Changing a nanobody against a Rad60/SUMO-like domain

The target is a Rad60/SUMO-like domain-containing protein from Chenopodiaceae: MGTPPIQHINQDSATEVKLESAKNLVTLKVQAGDDHEVYYRVKRDFPLCHMKLDYCNRLGLEYGAVRFVYGKAEVPGAKTPDDLMMKNGCTINAWVDKIGG

The starting nanobody, numbered sequentially along its chain: QVQLVESGGGSVQAGGSLRLSCAASGNIRSIQVMGWFRQAPGKEREGVAALDTRFGRTYYADSVKGRFTVSLDNAKNTVYLQMNSLKPEDTALYYCAAEGSVFVGLSVEDFEGDYWGQGTQVTVSA

Computed backbone of the complex, before any changes:
């Protein structure tokens, strides 16, 4: 019956497993406020616009409706994780303008 | 905590078909990708097929494209692997796996799995 791989998954913290994965990938956290977060696995040399678009689609928002910030600067869609020196576990803050009624 | 339970393995002759099932339970809202790995005796485990659970995007190893189809029944939280035109080299222990991160610009070779089933044997005789 062999040792099942799931025995080391019990910790509910996927970040340690992801931090030891393939060298050409990075795990990024995108969060909006304190209630909403999505983890992404992306290639270090892949433009971030694809992640930004996926995030907007998951929120049901148009691409331009969300501002993505890493550190002090907006994340340009044409830049890659390597261009911005992102590491596993980096947090990108997503800002959605409130829509007044 | 996510639990994955596979079923549907068995023995068939080459050219035959089998359908594997994997039911997910527990904290299923944390799952973003589900799919299948396989491991033949003496070989490394490899990703076979995967599916993005939100948008239904599918990923396949080149060796199974056109023969295998991965699909999801959202109401039952169950992912399927329909395996057609089976070959002796498809003989392996097949594992269901799930992952909490969204794939962007990735392929099935990048699938790593955070949660795993116990595996179900598929044997294809010549």
């Amino acid at each position: 019956m062999g040792t099942p791989p799931i025995q080391h998954i019990n910790q509910d913290s996927a970040t340690e497993v992801k931090l030891e994965s393939a060298k050409n990938l990075v795990t990024l956290k995108v969060q909006a406020g304190d209630d909403h977060e999505v983890y992404y696995r992306v290639k270090r040399d892949f433009p971030l616009c694809h992640m930004k678009l996926d995030y907007c689609n998951r929120l049901g928002l148009e691409y331009g409706a969300v501002r993505f910030v890493y550190g002090k600067a907006e994340v340009p869609g044409a830049k890659t994780p390597d261009d911005l020196m992102m590491k596993n576990g980096c947090t990108i803050n997503a800002w959605v303008d409130k829509i007044g009624g | 905590q996510v639990q994955l339970v596979e079923s549907g393995g068995g023995s068939v002759q080459a050219g035959g078909s089998l359908r594997l099932s994997c039911a997910a339970s527990g904290n299923i809202r944390s799952i973003q990708v589900m799919g299948w790995f396989r491991q033949a005796p003496g070989k490394e485990r490899e990703g076979v097929a995967a599916l993005d659970t939100r948008f239904g995007r599918t990923y396949y190893a080149d060796s199974v494209k056109g023969r295998f189809t991965v699909s999801l029944d959202n109401a039952k939280n169950t992912v399927y692997l329909q395996m057609n035109s089976l070959k002796p080299e498809d003989t392996a222990l097949y594992y269901c796996a799930a992952e909490g991160s969204v794939f962007v610009g990735l392929s099935v070779e990048d699938f790593e799995g955070d949660y795993w089933g116990q595996g179900t044997q598929v044997t294809v005789s010549a």

All structures and binding effects here are computed predictions, not measurements.

The first design makes the change G105A in the binder's CDR3 loop, where glycine only brushes the target's K43 and F46. The takeaway is that predicted binding deteriorates sharply, so the starting nanobody remains the baseline, the best design so far. Alanine rests against F46 and the binder shifts, suggesting that even a methyl group is hard to accommodate here.

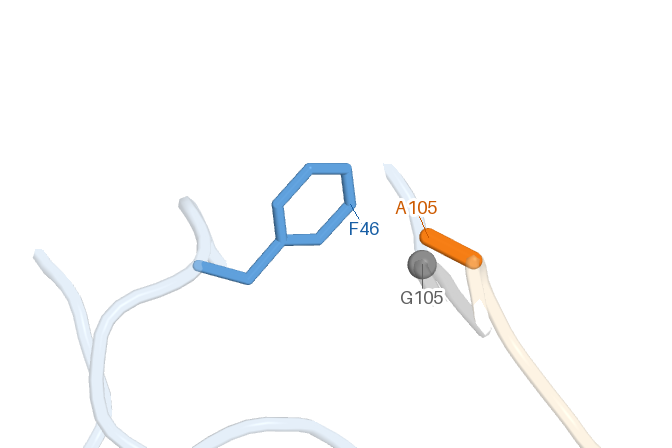
G105A beside target F46, with the old side chain gray, the new one orange and the target blue. Each close-up shows one of several predicted models, with close polar atoms joined by dashes; the description keeps to bonds found in a majority of the models.

Next come D110M and Y115F in CDR3. Binder D110 lies against target L25 and makes a backbone hydrogen bond to R41, while Y115 has no consistent contact. Carrying both, the binder is predicted to interact far more weakly than the baseline. No reliable pose emerges to show which change is responsible.

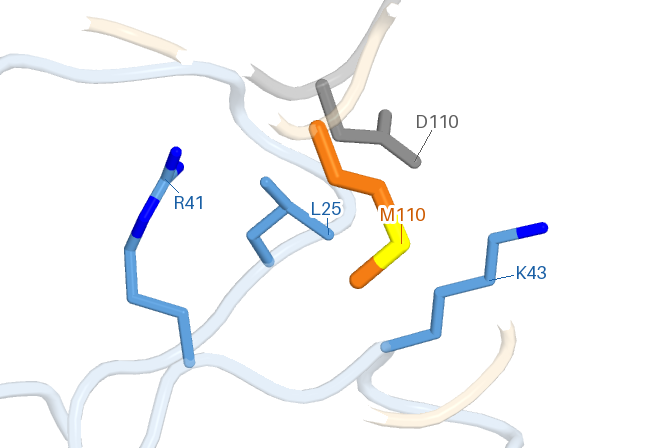
D110M overlaid on the earlier pose, with target L25, R41 and K43.

V104L changes a CDR3 valine that sits among target Y40, V42, F46, H50 and M51 and hydrogen-bonds to R41, backbone to backbone. This variant's predicted affinity is higher, and it becomes the baseline. In a shifted pose, leucine keeps the backbone bond and trades target H50 for D54. Its extra carbon probably fills this largely hydrophobic pocket better.

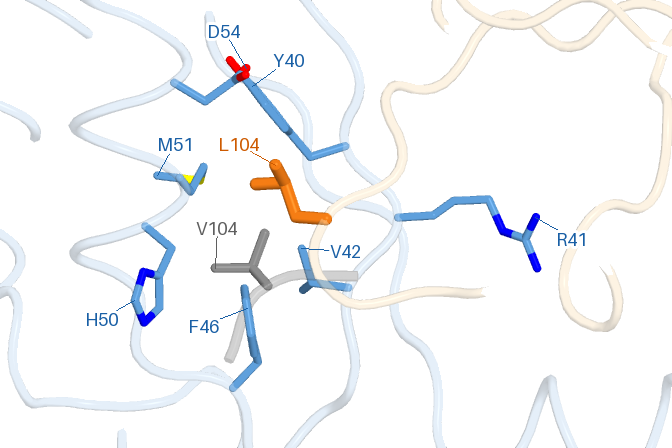
V104L among target Y40, R41, V42, F46, H50, M51 and D54.

S101V and G105R alter a CDR3 serine lying along target Y39, Y40 and R41, and the glycine near K43 and F46. The upshot is that modelled binding falls steeply. Valine keeps serine's neighbors and arginine leans on F46, but the binder moves and its E99 stops packing against target R41. Given G105A, arginine is the likelier culprit, though this design cannot separate the two.

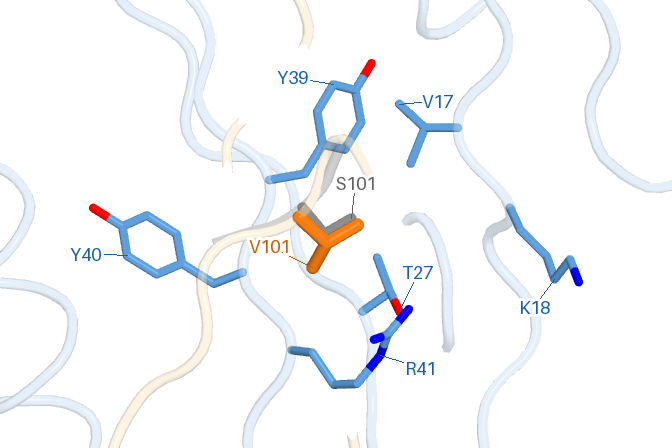
S101V near target Y39, Y40 and R41, with the old binder overlaid on the new pose.

G105V puts a branched side chain on the same glycine, at the edge of target K43 and F46. With it, the binder's expected interaction is far weaker than the baseline's. The pose is uncertain, but the loop may need glycine's small size or its unusual backbone freedom.

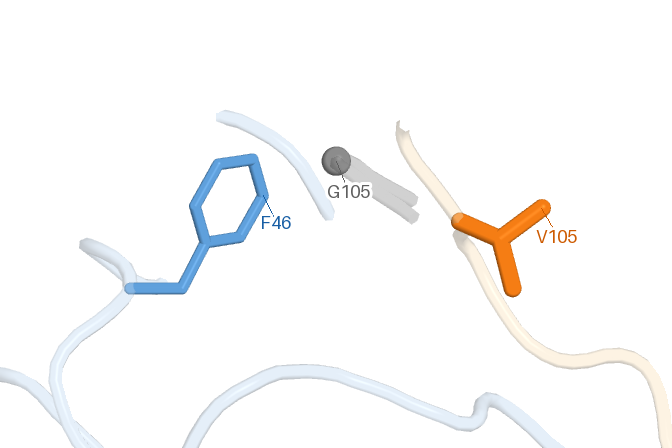
G105V overlaid on the earlier pose, beside target F46.

The next design combines S101Q and L106F. The binder's serine touches target Y39 through R41, and its leucine touches R41 and K43. Predicted affinity for this variant is much lower. There is no dependable structure to explain why, though either larger side chain might crowd the target's strand.

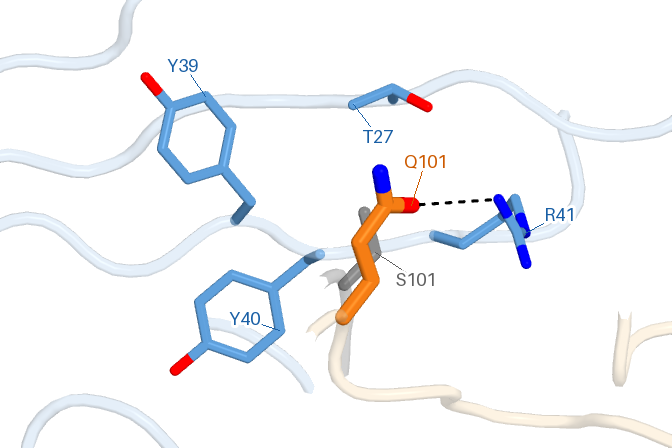
S101Q with target T27, Y39, Y40 and R41.

Over in CDR2, R54K replaces an arginine that rests on target R58 and hydrogen-bonds to its backbone. The result is that predicted binding holds about steady, and the change is not kept. Lysine retains the packing without the hydrogen bond, which suggests that bond contributes little.

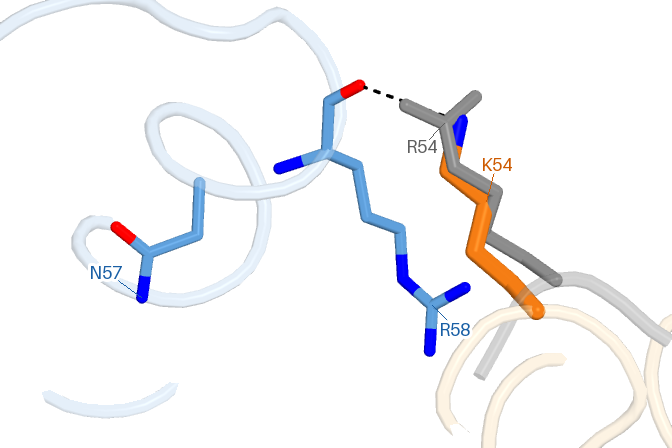
R54K beside target N57 and R58.

F55L changes the neighboring binder residue, which lies against N57 and R58 on the target's helix. Carrying leucine, the binder forms a stronger predicted interaction, so F55L joins V104L in the baseline. Leucine touches the same pair, while binder R54 loses its hydrogen bond and binder D52 nears the like-charged target D54. These contacts don't explain the gain, though leucine may fit the helix more comfortably than a ring.

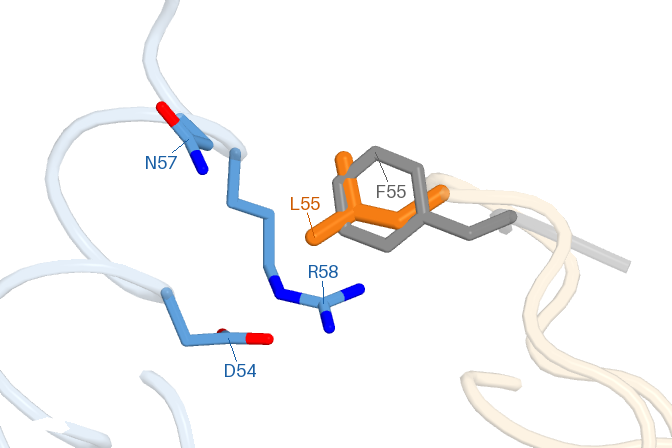
F55L with target D54, N57 and R58.

L55N and D110E alter that leucine, against target N57 and R58, and the aspartate at target L25 and R41. This variant's computed affinity is far below the baseline's. Glutamate preserves aspartate's contacts, whereas asparagine only grazes R58. Lost nonpolar packing is a plausible cause, but neither change is tested alone.

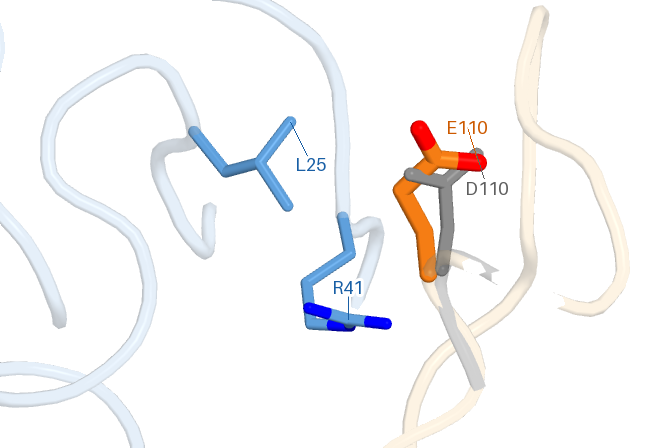
D110E with target L25 and R41, the old binder overlaid on the new pose.

D52Q neutralizes a CDR2 aspartate that forms a salt bridge with target R58 and sits near target D54. Here, predicted binding deteriorates. Glutamine finds no lasting contact, the pose shifts, binder L55 leaves the helix, and binder R57 loses a salt bridge to target D54. The aspartate's charge seems to hold CDR2 in place.

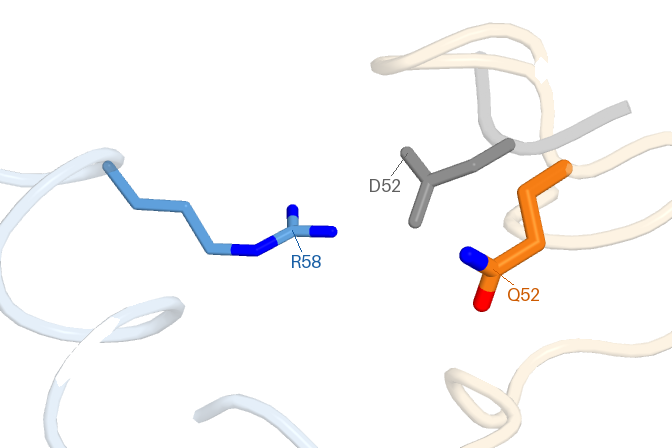
D52Q beside target R58.

L55E puts an acid where the binder's leucine meets target N57 and R58. With this change, the modelled interaction is weaker than the baseline's. Glutamate gives up that packing and sits near target D54, where the negative charges probably repel.

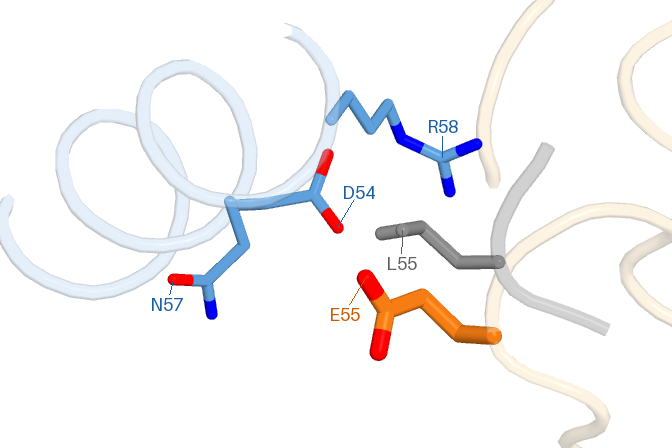
L55E with target D54, N57 and R58.

V102N changes a CDR3 valine whose backbone pairs with target Y39 and R41, and which nestles against Y40 and R58. The variant's predicted affinity is much lower. Asparagine keeps those contacts and even adds hydrogen bonds to R58 and the Y39 backbone. Perhaps they fail to repay the cost of taking a polar group out of water.

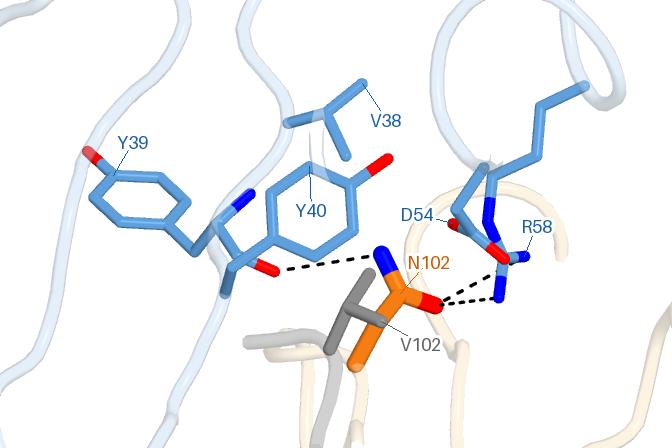
V102N among target V38, Y39, Y40, D54 and R58.

D52L and G105N replace the binder's salt-bridge partner for target R58 and its glycine near K43 and F46. The takeaway is a large drop in expected binding. The pose is unresolved, but both positions have already proved sensitive, so either could contribute.

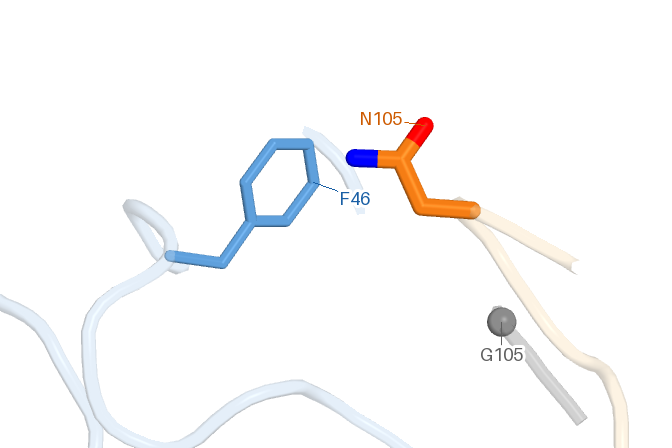
G105N beside target F46.

R54K now appears alongside S107T. Binder R54 rests on target R58, while S107 in CDR3 has no regular partner. Carrying both, the binder has a stronger predicted interaction, and the pair enters the baseline. Lysine still touches R58 and threonine finds no steady contact, but the pose shifts. Binder L106 trades target K43 for L25, and binder E112 gains a salt bridge to target K18 while nearing E20. That repositioning may be the benefit. The earlier neutral R54K result came on a different baseline, so neither change gets sole credit.

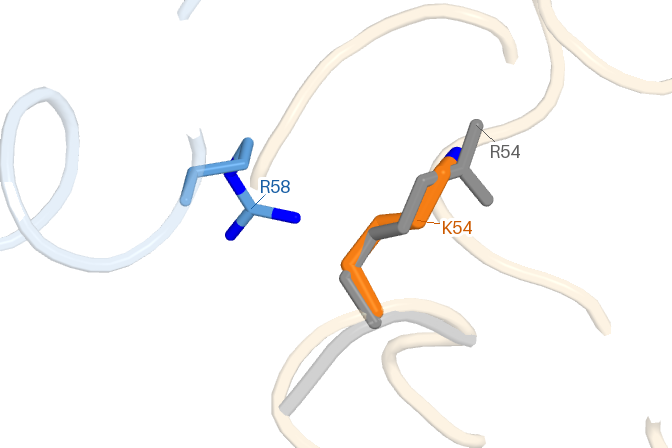
R54K beside target R58, with the old binder overlaid on the new pose.

F103Y and G105A change two lightly engaged CDR3 residues, one skimming target R41 and the other K43 and F46. Modelled affinity for this variant is far lower. Tyrosine settles against R41 and alanine against F46, but the binder shifts, and its E99 packing and D110 backbone bond with R41 disappear. Alanine may be enough to explain the drop, as in the first design.

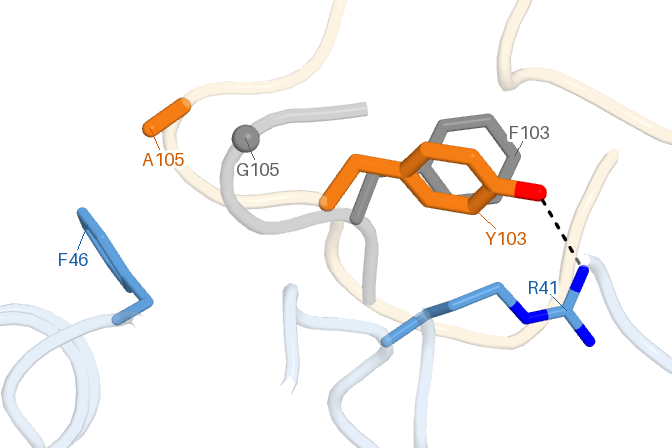
G105A and F103Y with target R41 and F46.

L55I swaps the binder's leucine at target N57 and R58 for its isomer. The upshot is that predicted binding worsens greatly. Isoleucine reaches only R58, and in the shifted pose binder Q32 loses its hydrogen bond to that arginine and K54 loses its packing. Branching closer to the backbone apparently suits this surface poorly.

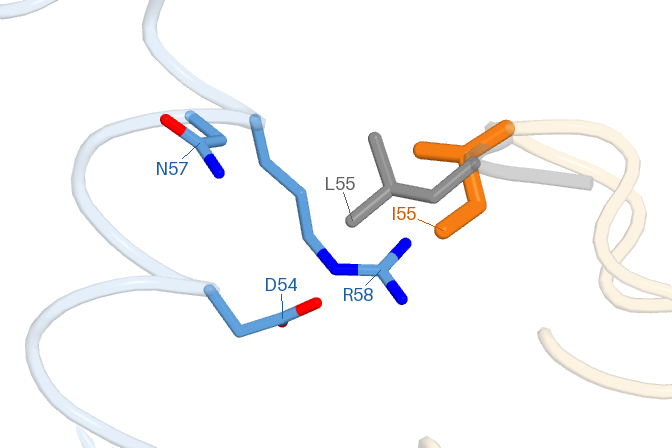
L55I with target D54, N57 and R58.

L104V restores the binder's original valine where leucine now touches target Y40, V42, F46, H50, M51 and D54. With valine back, the computed interaction is weaker than the baseline's. The backbone bond to target R41 survives, but the V42 contact goes and binder Q32 and K54 slip off target R58. This supports the idea that leucine fills the pocket better.

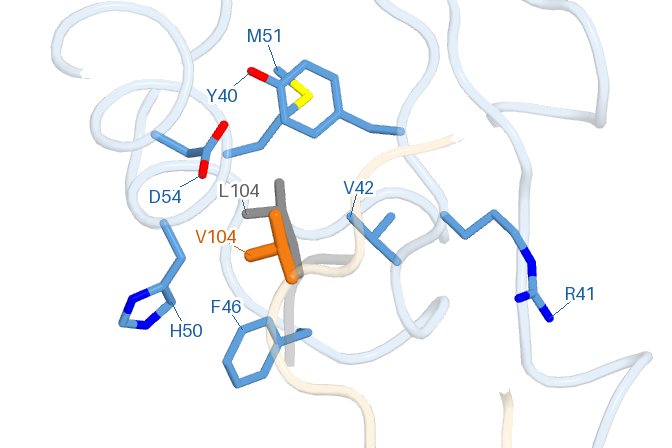
L104V among target Y40, V42, F46, H50, M51 and D54, the old binder overlaid on the new pose.

V102R places a long, charged side chain where the binder's valine meets target Y40 and R58. This variant's expected affinity is much lower. Arginine keeps the backbone pairing and gains a salt bridge to target D54, but sits close to the positive R58, which loses its bonds to binder Q32 and D52. The new bridge seems to cost more than it brings.

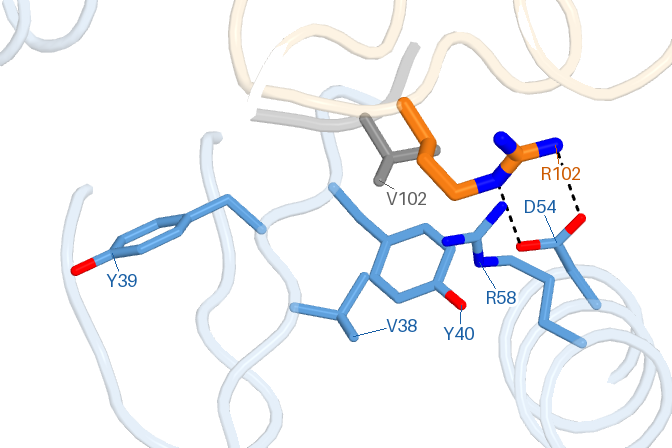
V102R among target V38, Y39, Y40, D54 and R58.

D114K reverses the charge of a CDR3 residue that just reaches target K18. Here, predicted binding declines. Lysine makes no stable contact, and as the pose shifts, binder L106 and D110 leave target L25 and binder E99 loses its packing on R41. A positive charge may be unwelcome near K18, though the evidence is indirect.

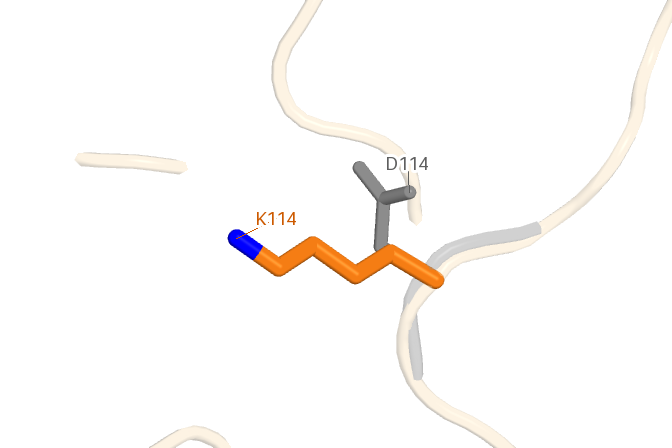
D114K, with the old binder overlaid on the new pose.

The best design carries R54K, F55L, V104L and S107T. It is predicted to bind far better than the start, with a confidently modelled interface: QVQLVESGGGSVQAGGSLRLSCAASGNIRSIQVMGWFRQAPGKEREGVAALDTKLGRTYYADSVKGRFTVSLDNAKNTVYLQMNSLKPEDTALYYCAAEGSVFLGLTVEDFEGDYWGQGTQVTVSA

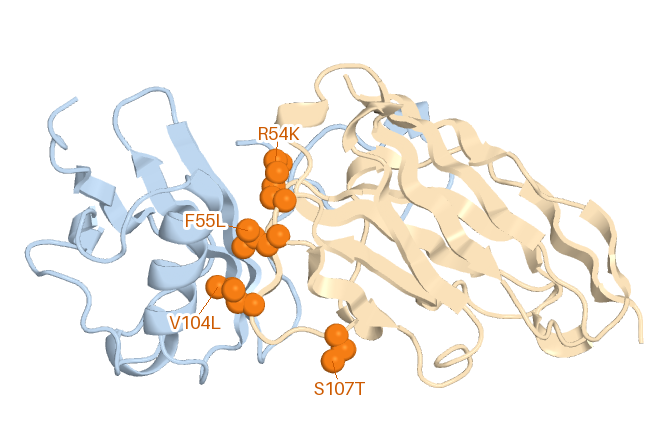
The final complex, with the target pale blue, the binder pale orange and the changed side chains as orange spheres.

The predictions favor a binder whose CDR3 pairs with the target's backbone at Y39 and R41, with a compact, nonpolar valine at 102, leucine filling the pocket at 104, and glycine at 105. Every design that replaces this glycine fares far worse. Binder S101, L106 and D110 also line the interface, though they are only changed in combinations, and the acidic E99 and E112 complement the target's basic R41 and K18.

At the target's helix, the predictions favor surrounding R58 with binder Q32's hydrogen bond, D52's negative charge, lysine or arginine at 54, and leucine at 55. They argue against polar residues or isoleucine at 55, asparagine or arginine at 102, and lysine at 114. An added hydrogen bond or salt bridge is no assurance of better predicted binding when it replaces a well-fitting nonpolar side chain.